Client: The target is the Peptidase A2 domain-containing protein from Gemmata.

Target sequence: MNRRVTRMSELSVPIRQRGAVVKIVVRIAGAPNEFGPFPAYLDTGASVTVLDPGVIHALGAEPIAEAGLHVLGRDTVSHHGVFAVEVALADAGEKRWFALEALDGPINPKGTAGALGRDFLEHFVFTYDGPGNRVRLRW

Starting binder: MKITKKKLKEILREEFDMEKIKEFELSIDEIDESGSIVITIKINGIPFKLVMNQYYSDEEIAEILKENAEFSGLESLIN

Predicted structure:
């Protein structure tokens, strides 16, 4: 066992009244221009990241596919564009881009760029520390 | 469209201590067909972007502006 562990990257922010929120920047996959910083929710309940249509439009992204998404509590399927994007944590000391195939979707929690799902969160040790009033992402 | 640059400035003046703001810029960057609006704000050199809907109430807009100011370390500017 290695007794000295190389320093992992970490982001730690206060829990907001509306939950686990981080600042992100977004770009079209492989493009140089980034947009942001935007607040975004961390959503363990979502399998896929969903970005607000206004953000997708501001990026100038074109869909690479179409996907259906079951609307929770309803018998309907909503139709969404699929977009190849990259997301980085804006407040991280070292910027790392995470590639996602995000959906454009229904308006997410007010004021945010959207909800980052398990496709994003699988890259991190995610901690919701209620007593400490902190959200942490380690990678 | 209900959200305008003028409306946003009015809300900012009500909710923030304008005497502490040395630099202020505001633009509406994009309005898409769904009514989503991307807004860029720069306060004392700190830029941030917000996503709003053109149908949000003044109270909802004010809450979002204050929350993002707090998240950006600008809470001392809030009235």
């Amino acid at each position: 066992m290695n007794r000295r562990v190389t320093r992992m990257s970490e982001l730690s922010v206060p829990i907001r009244q509306r939950g686990a929120v981080v600042k992100i920047v977004v770009r079209i996959a492989g493009a140089p221009n980034e947009f942001g910083p935007f607040p975004a929710y961390l959503d363990t309940g979502a399998s896929v990241t969903v970005l607000d249509p206004g953000v997708i439009h501001a990026l100038g992204a074109e869909p690479i596919a179409e996907a259906g998404l079951h609307v929770l509590g309803r018998d309907t399927v909503s139709h969404h564009g699929v977009f190849a994007v990259e997301v980085a944590l804006a407040d991280a000391g070292e910027k790392r881009w995470f590639a996602l195939e995000a959906l454009d979707g229904p308006i997410n929690p007010k004021g945010t760029a959207g909800a980052l799902g398990r496709d994003f969160l699988e890259h991190f040790v995610f901690t919701y520390d209620g007593p400490g009033n902190r959200v942490r992402l380690r990678w | 469209m209900k959200i305008t640059k003028k409306k946003l400035k009015e809300i900012l003046r009500e909710e923030f201590d304008m005497e502490k703001i040395k630099e202020f810029e505001l633009s509406i960057d994009e309005i898409d067909e769904s009514g989503s609006i991307v807004i860029t704000i720069k306060i004392n050199g700190i830029p941030f972007k917000l996503v709003m809907n053109q149908y949000y109430s003044d109270e909802e807009i004010a809450e979002i502006l204050k929350e993002n100011a707090e998240f950006s370390g600008l809470e001392s500017l809030i009235n």

Consultant: All structures and binding effects discussed here are computed, not measured.

Client: What comes of tryptophan in place of the binder's Leu50, with lysine in place of Val51?

Consultant: A large predicted loss. In the binder's third strand, Leu50 rests on target Pro39, while Val51 meets target Phe38, Asp52 and Thr112 and shares a backbone hydrogen bond with Gly111. The mutant cannot be placed reliably. The starting design remains the reference, our best so far, which changes only when a mutant beats it.

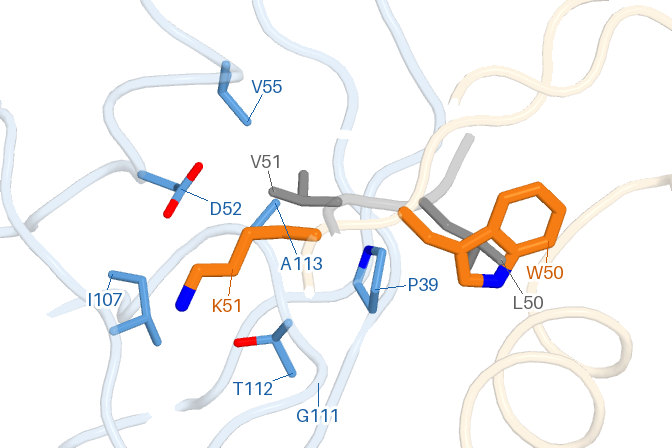
Tryptophan at 50 and lysine at 51 near target Pro39 and Asp52, with old side chains gray, new ones orange and target residues blue. Throughout, dashed lines are the polar contacts of just the one model drawn; some don't hold up in repeat predictions, and the text doesn't count them.

Client: And tryptophan in place of Glu60, with glutamine in place of Ile64?

Consultant: That is predicted to impair binding severely. In the binder's second helix, Glu60 forms a salt bridge with target Lys110, and Ile64 lies against Lys110 and Gly111. Losing charge and nonpolar surface may both matter, but no dependable complex emerges.

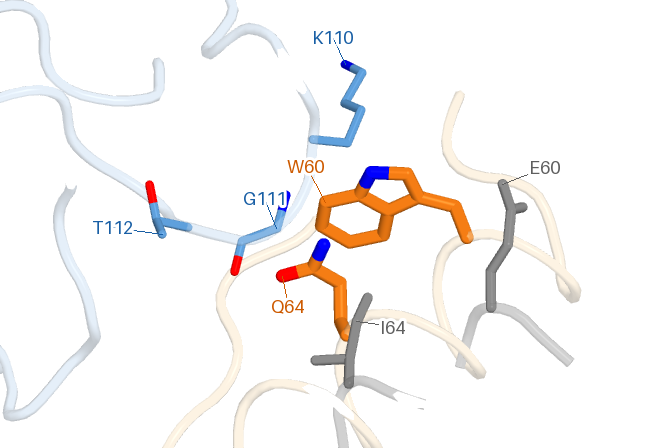
Tryptophan at 60 and glutamine at 64 near target Lys110 and Gly111.

Client: What about glutamate in place of Gln54 and methionine in place of Phe71?

Consultant: A predicted gain, so both edits enter the reference. Loop position 54 has no lasting contact either way. On the second helix, Met71 keeps target Arg16, Val21 and Lys23 and trades Val22 for Pro39, while binder Tyr56 gains a hydrogen bond to target Asn108. Flexible methionine may fit better than a rigid ring, though neither edit is tested alone.

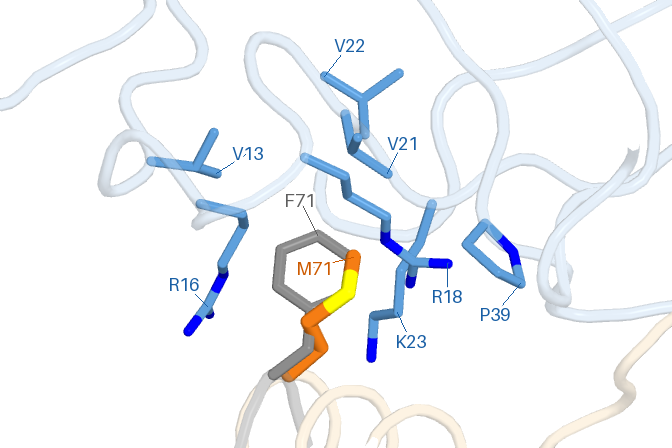
Methionine in place of Phe71 near target Arg16, Val21, Lys23 and Pro39.

Client: Valine in place of Phe48?

Consultant: It is far inferior by the score. This third-strand phenylalanine only grazes target Pro37, and valine makes no persistent contact. However, neighboring Lys49 loses its backbone bond to target Pro37, and Leu50 leaves target Pro39, suggesting that the ring holds the strand in position.

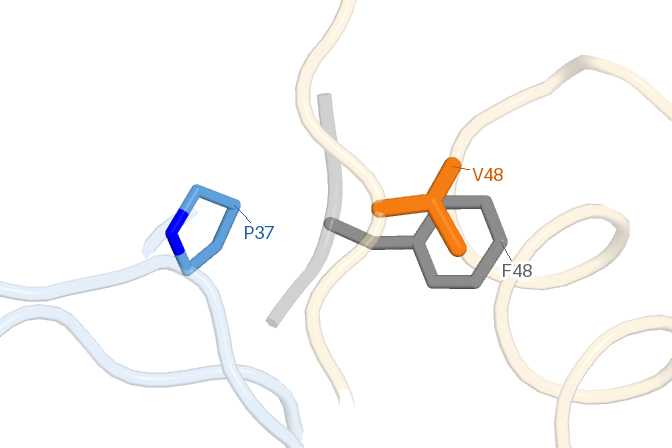
Valine in place of Phe48 near target Pro37.

Client: How does alanine in place of Val51 fare?

Consultant: It brings a large predicted loss, with no reliable placement. Alanine is probably too small for the space valine fills among target Phe38, Asp52, Pro109 and Thr112.

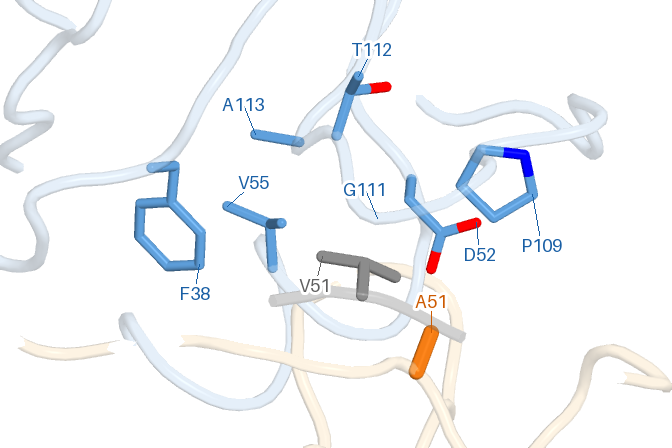
Alanine at 51, overlaid on the reference pose, near target Phe38 and Thr112.

Client: Leucine in place of Met52?

Consultant: This is predicted to improve binding and joins the reference. The third-strand methionine only brushes target Pro109, and leucine has no regular contact, so the contacts do not explain the gain.

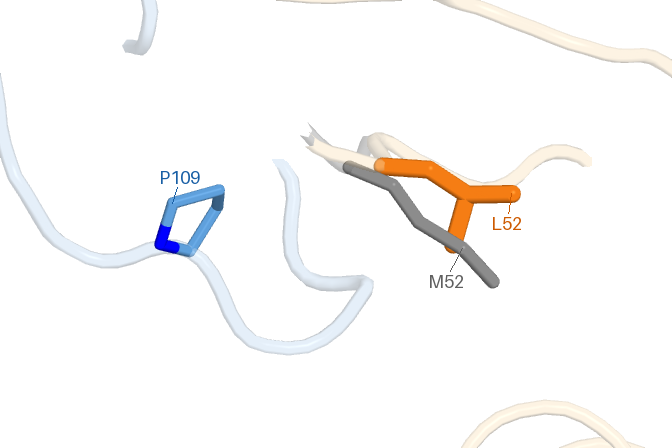
Leucine in place of Met52 near target Pro109.

Client: What happens with phenylalanine in place of Lys49?

Consultant: The predicted loss is large. Lys49, on the third strand, lies along target Phe35, Gly36 and Phe38 and pairs with the backbone of Pro37. Phenylalanine touches these residues but loses the hydrogen bond, and the binder's first-strand Glu30 leaves target His57 and Ala58. The ring may shift how the sheet sits.

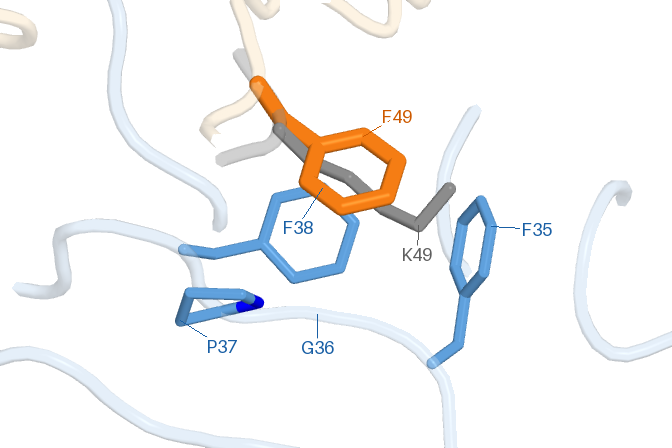
Phenylalanine in place of Lys49 near target Phe35, Pro37 and Phe38.

Client: And leucine in place of Lys49, with tryptophan in place of Asn68?

Consultant: By the score, it is far inferior. Leucine preserves lysine's contacts, including the backbone bond. On the second helix, Asn68 skims target Pro39, whereas tryptophan finds no stable partner. Binder Glu30 again leaves target His57 and Ala58, and either edit could be responsible.

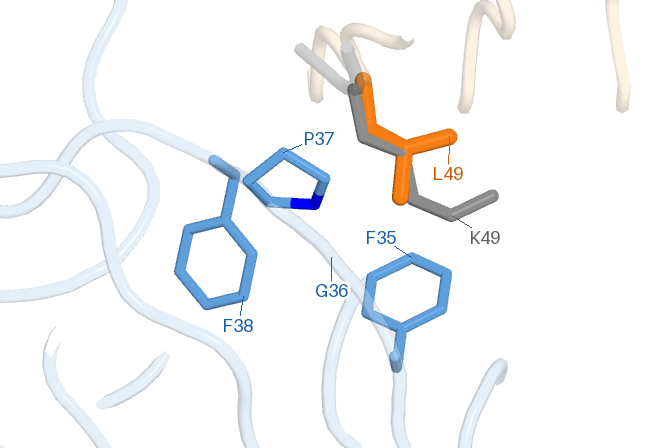
Leucine in place of Lys49 near target Phe35, Pro37 and Phe38.

Client: Glutamine in place of Lys49, with phenylalanine in place of Met71?

Consultant: Together they are predicted to impair binding greatly. The complex becomes too uncertain to read contacts from. Since the starting design docks with Phe71, I suspect the glutamine, but this pair does not isolate it.

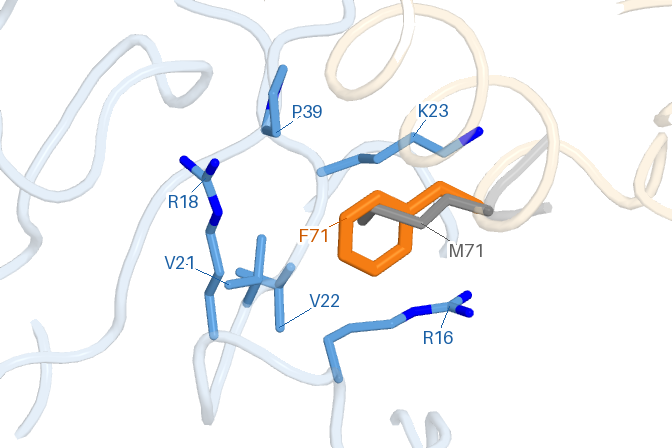
Phenylalanine in place of Met71 near target Arg16, Val21 and Lys23.

Client: What about lysine in place of Tyr56?

Consultant: A large predicted loss. From its loop, Tyr56 hydrogen-bonds to target Asn108 and the backbone of Lys110. Lysine makes only glancing contact with either, and its positive charge may be unwelcome beside target Lys110.

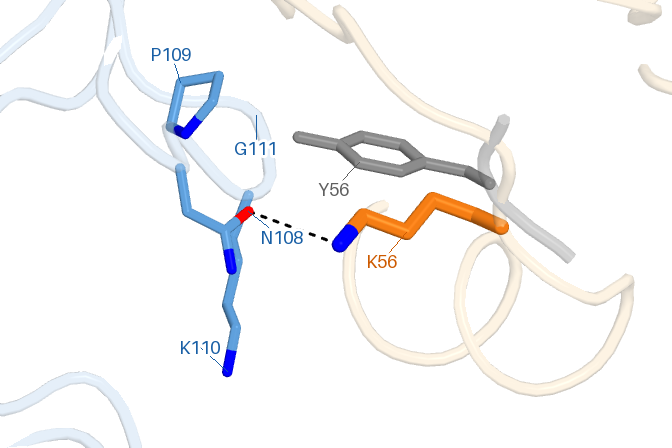
Lysine in place of Tyr56 near target Asn108 and Lys110.

Client: Arginine in place of Tyr56, with aspartate in place of Glu60?

Consultant: This mutant is far inferior by the score. Arginine keeps the bond to target Asn108 and touches Lys110, but no longer bonds to its backbone. Aspartate loses the salt bridge to that lysine, plausibly because it is shorter than glutamate. Either loss could contribute.

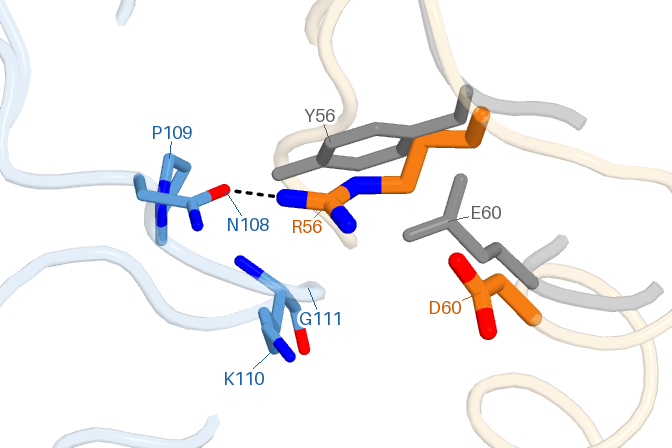
Arginine at 56 and aspartate at 60 near target Asn108 and Lys110.

Client: Phenylalanine in place of the binder's Val38, with glutamate in place of Lys49?

Consultant: They give a large predicted loss and no trustworthy complex. Val38, on the second strand, nestles against target Phe35, Phe38 and Gly54. A ring might crowd that spot, but the charge reversal at 49 could suffice.

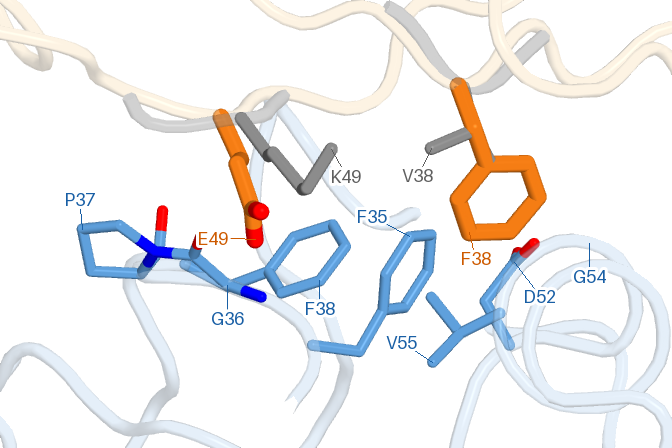
Phenylalanine at 38 and glutamate at 49, overlaid on the reference pose, near target Phe35 and Phe38.

Client: Threonine in place of Glu67?

Consultant: It is predicted to impair binding sharply. Glu67, on the second helix, forms a salt bridge with target Arg18. Short, neutral threonine touches target Gln17 instead, and binder Tyr56 loses its bond to target Asn108. The charge pair probably helps orient the binder.

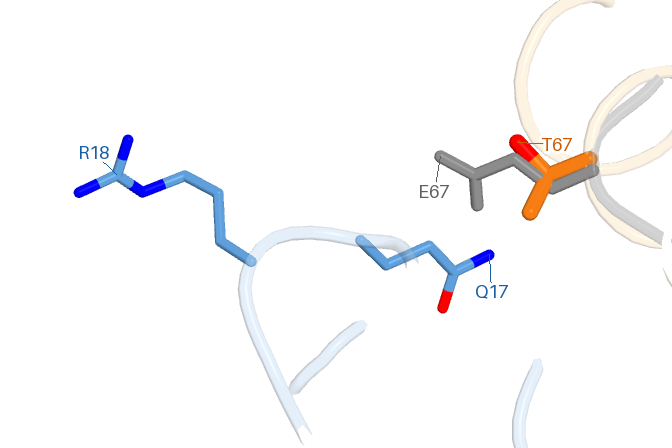
Threonine in place of Glu67 near target Gln17 and Arg18.

Client: How about leucine in place of Val51?

Consultant: The result is a large predicted loss. Of valine's target partners, leucine retains only Asp52, and the backbone bond to Gly111 disappears. Binder Asp32 also loses target Pro53, Gly54 and His57. Nonpolar character alone seems insufficient without valine's compact shape.

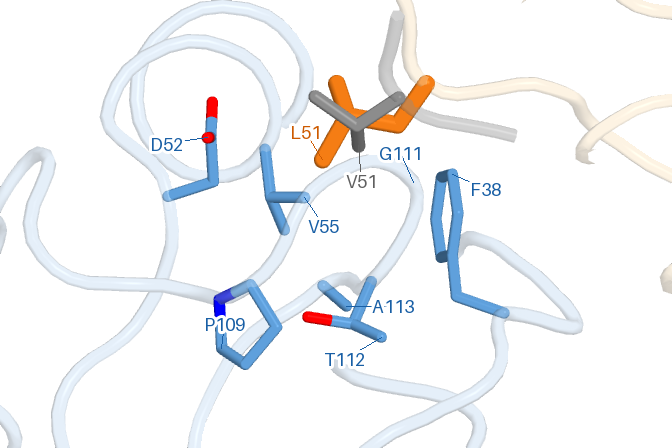
Leucine in place of Val51 near target Phe38, Asp52 and Gly111.

Client: Valine in place of Met71?

Consultant: That is far inferior by the score. Valine keeps target Arg16 and Lys23 but loses Val21, Val22 and Pro39, apparently lacking the reach for this nonpolar patch.

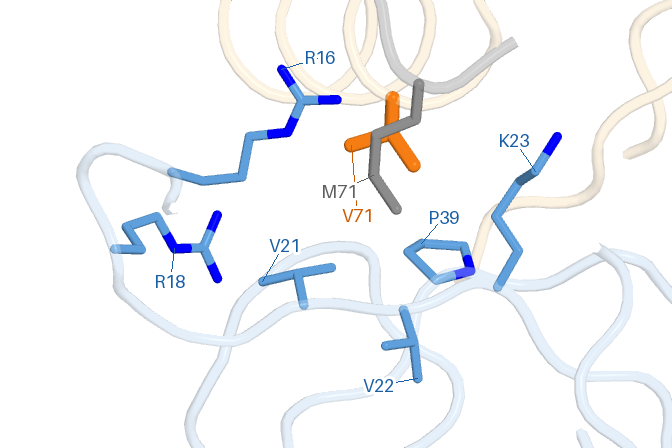
Valine in place of Met71 near target Val21, Val22 and Pro39.

Client: What does glutamate in place of Lys49 do alone?

Consultant: It is predicted to impair binding severely, leaving the binder's position uncertain. Lysine has no salt bridge to the target here, so its contacts do not readily explain a charge preference. Its long hydrocarbon stem may suit target Phe35 and Phe38 better than a carboxylate does.

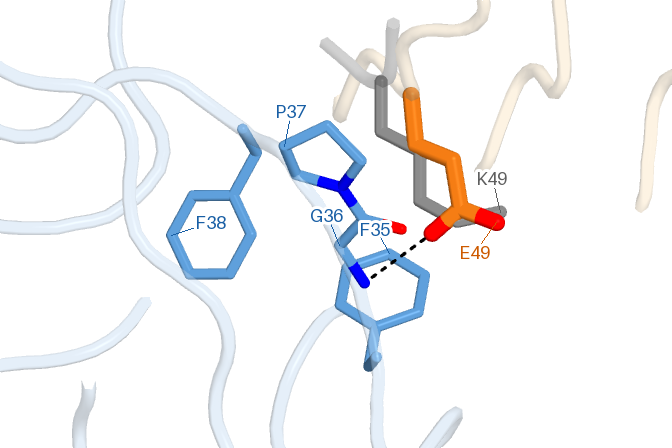
Glutamate in place of Lys49 near target Phe35 and Phe38.

Client: And lysine in place of Val51 alone?

Consultant: A large predicted loss, without a credible docked structure. A long, charged side chain probably cannot fit valine's place against target Phe38 and Thr112. Together with alanine and leucine, this suggests a tightly constrained site.

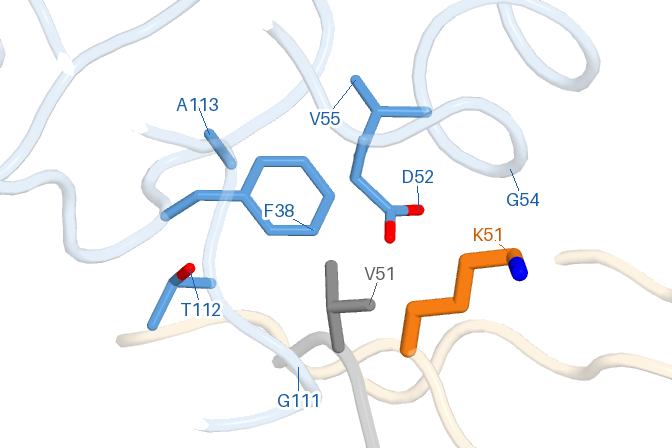
Lysine in place of Val51 near target Phe38, Asp52 and Thr112.

Client: Glycine in place of Asn68, with arginine in place of Glu70?

Consultant: The pair is far inferior by the score and has no reliable placement. The original residues only brush target Pro39 and Arg16, respectively, so contacts explain little. Glycine may loosen the second helix, or arginine may repel target Arg16.

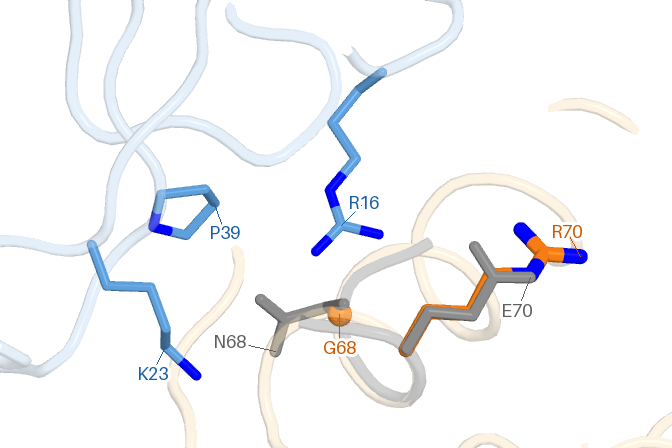
Glycine at 68 and arginine at 70, overlaid on the reference pose, near target Pro39 and Arg16.

Client: Glutamate in place of Ile64?

Consultant: Here the predicted loss is large. Glutamate trades packing against target Lys110 for a salt bridge to Arg18. Meanwhile binder Leu50 loses target Pro39 and Gly111, and Val51 loses target Pro109. The new charge pair apparently cannot make up for the disturbed packing.

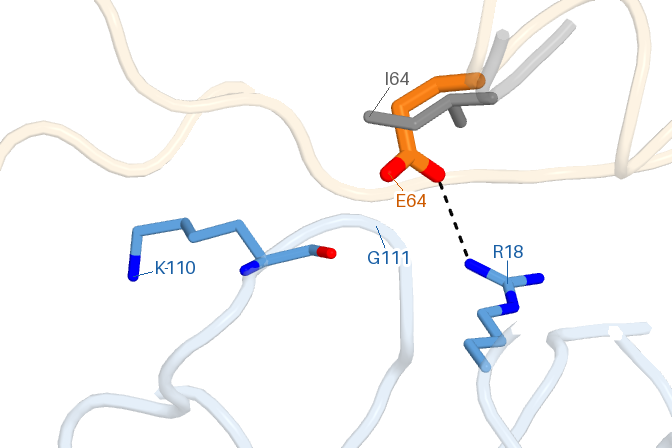
Glutamate in place of Ile64 near target Arg18 and Lys110.

Client: Which design is best overall?

Consultant: The reference carrying Leu52, Glu54 and Met71. It is far superior to the start by the score, and its interface is predicted with confidence.

Final binder: MKITKKKLKEILREEFDMEKIKEFELSIDEIDESGSIVITIKINGIPFKLVLNEYYSDEEIAEILKENAEMSGLESLIN

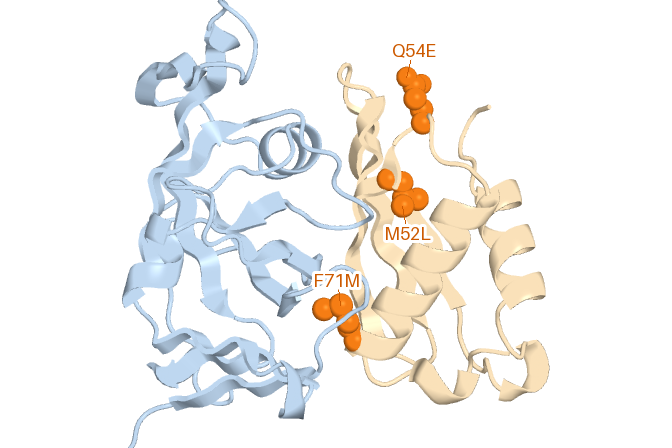
The final complex, with the target pale blue, the binder pale orange and side chains that differ from the start as orange spheres.

Client: What does this target want from a binder?

Consultant: The predictions favor a third strand whose backbone bonds to target Pro37 and Gly111, with lysine at 49, compact valine at 51 and bulky Phe48 as likely support. Leucine is preferred to methionine at 52, for reasons the contacts leave open. Alongside, binder Val38 and Leu50 supply nonpolar packing, while Glu30 and Asp32 meet the target helix around His57.

On the second helix, they favor a long, flexible nonpolar side chain at 71, nonpolar Ile64, and glutamates reaching target Arg18 from 67 and, less certainly, Lys110 from 60. Loop residue Tyr56 adds hydrogen bonds to target Asn108 and Lys110. They argue against resizing Val51, replacing Lys49, shortening 48, 67 or 71, and putting charge at 51, 56 or 64.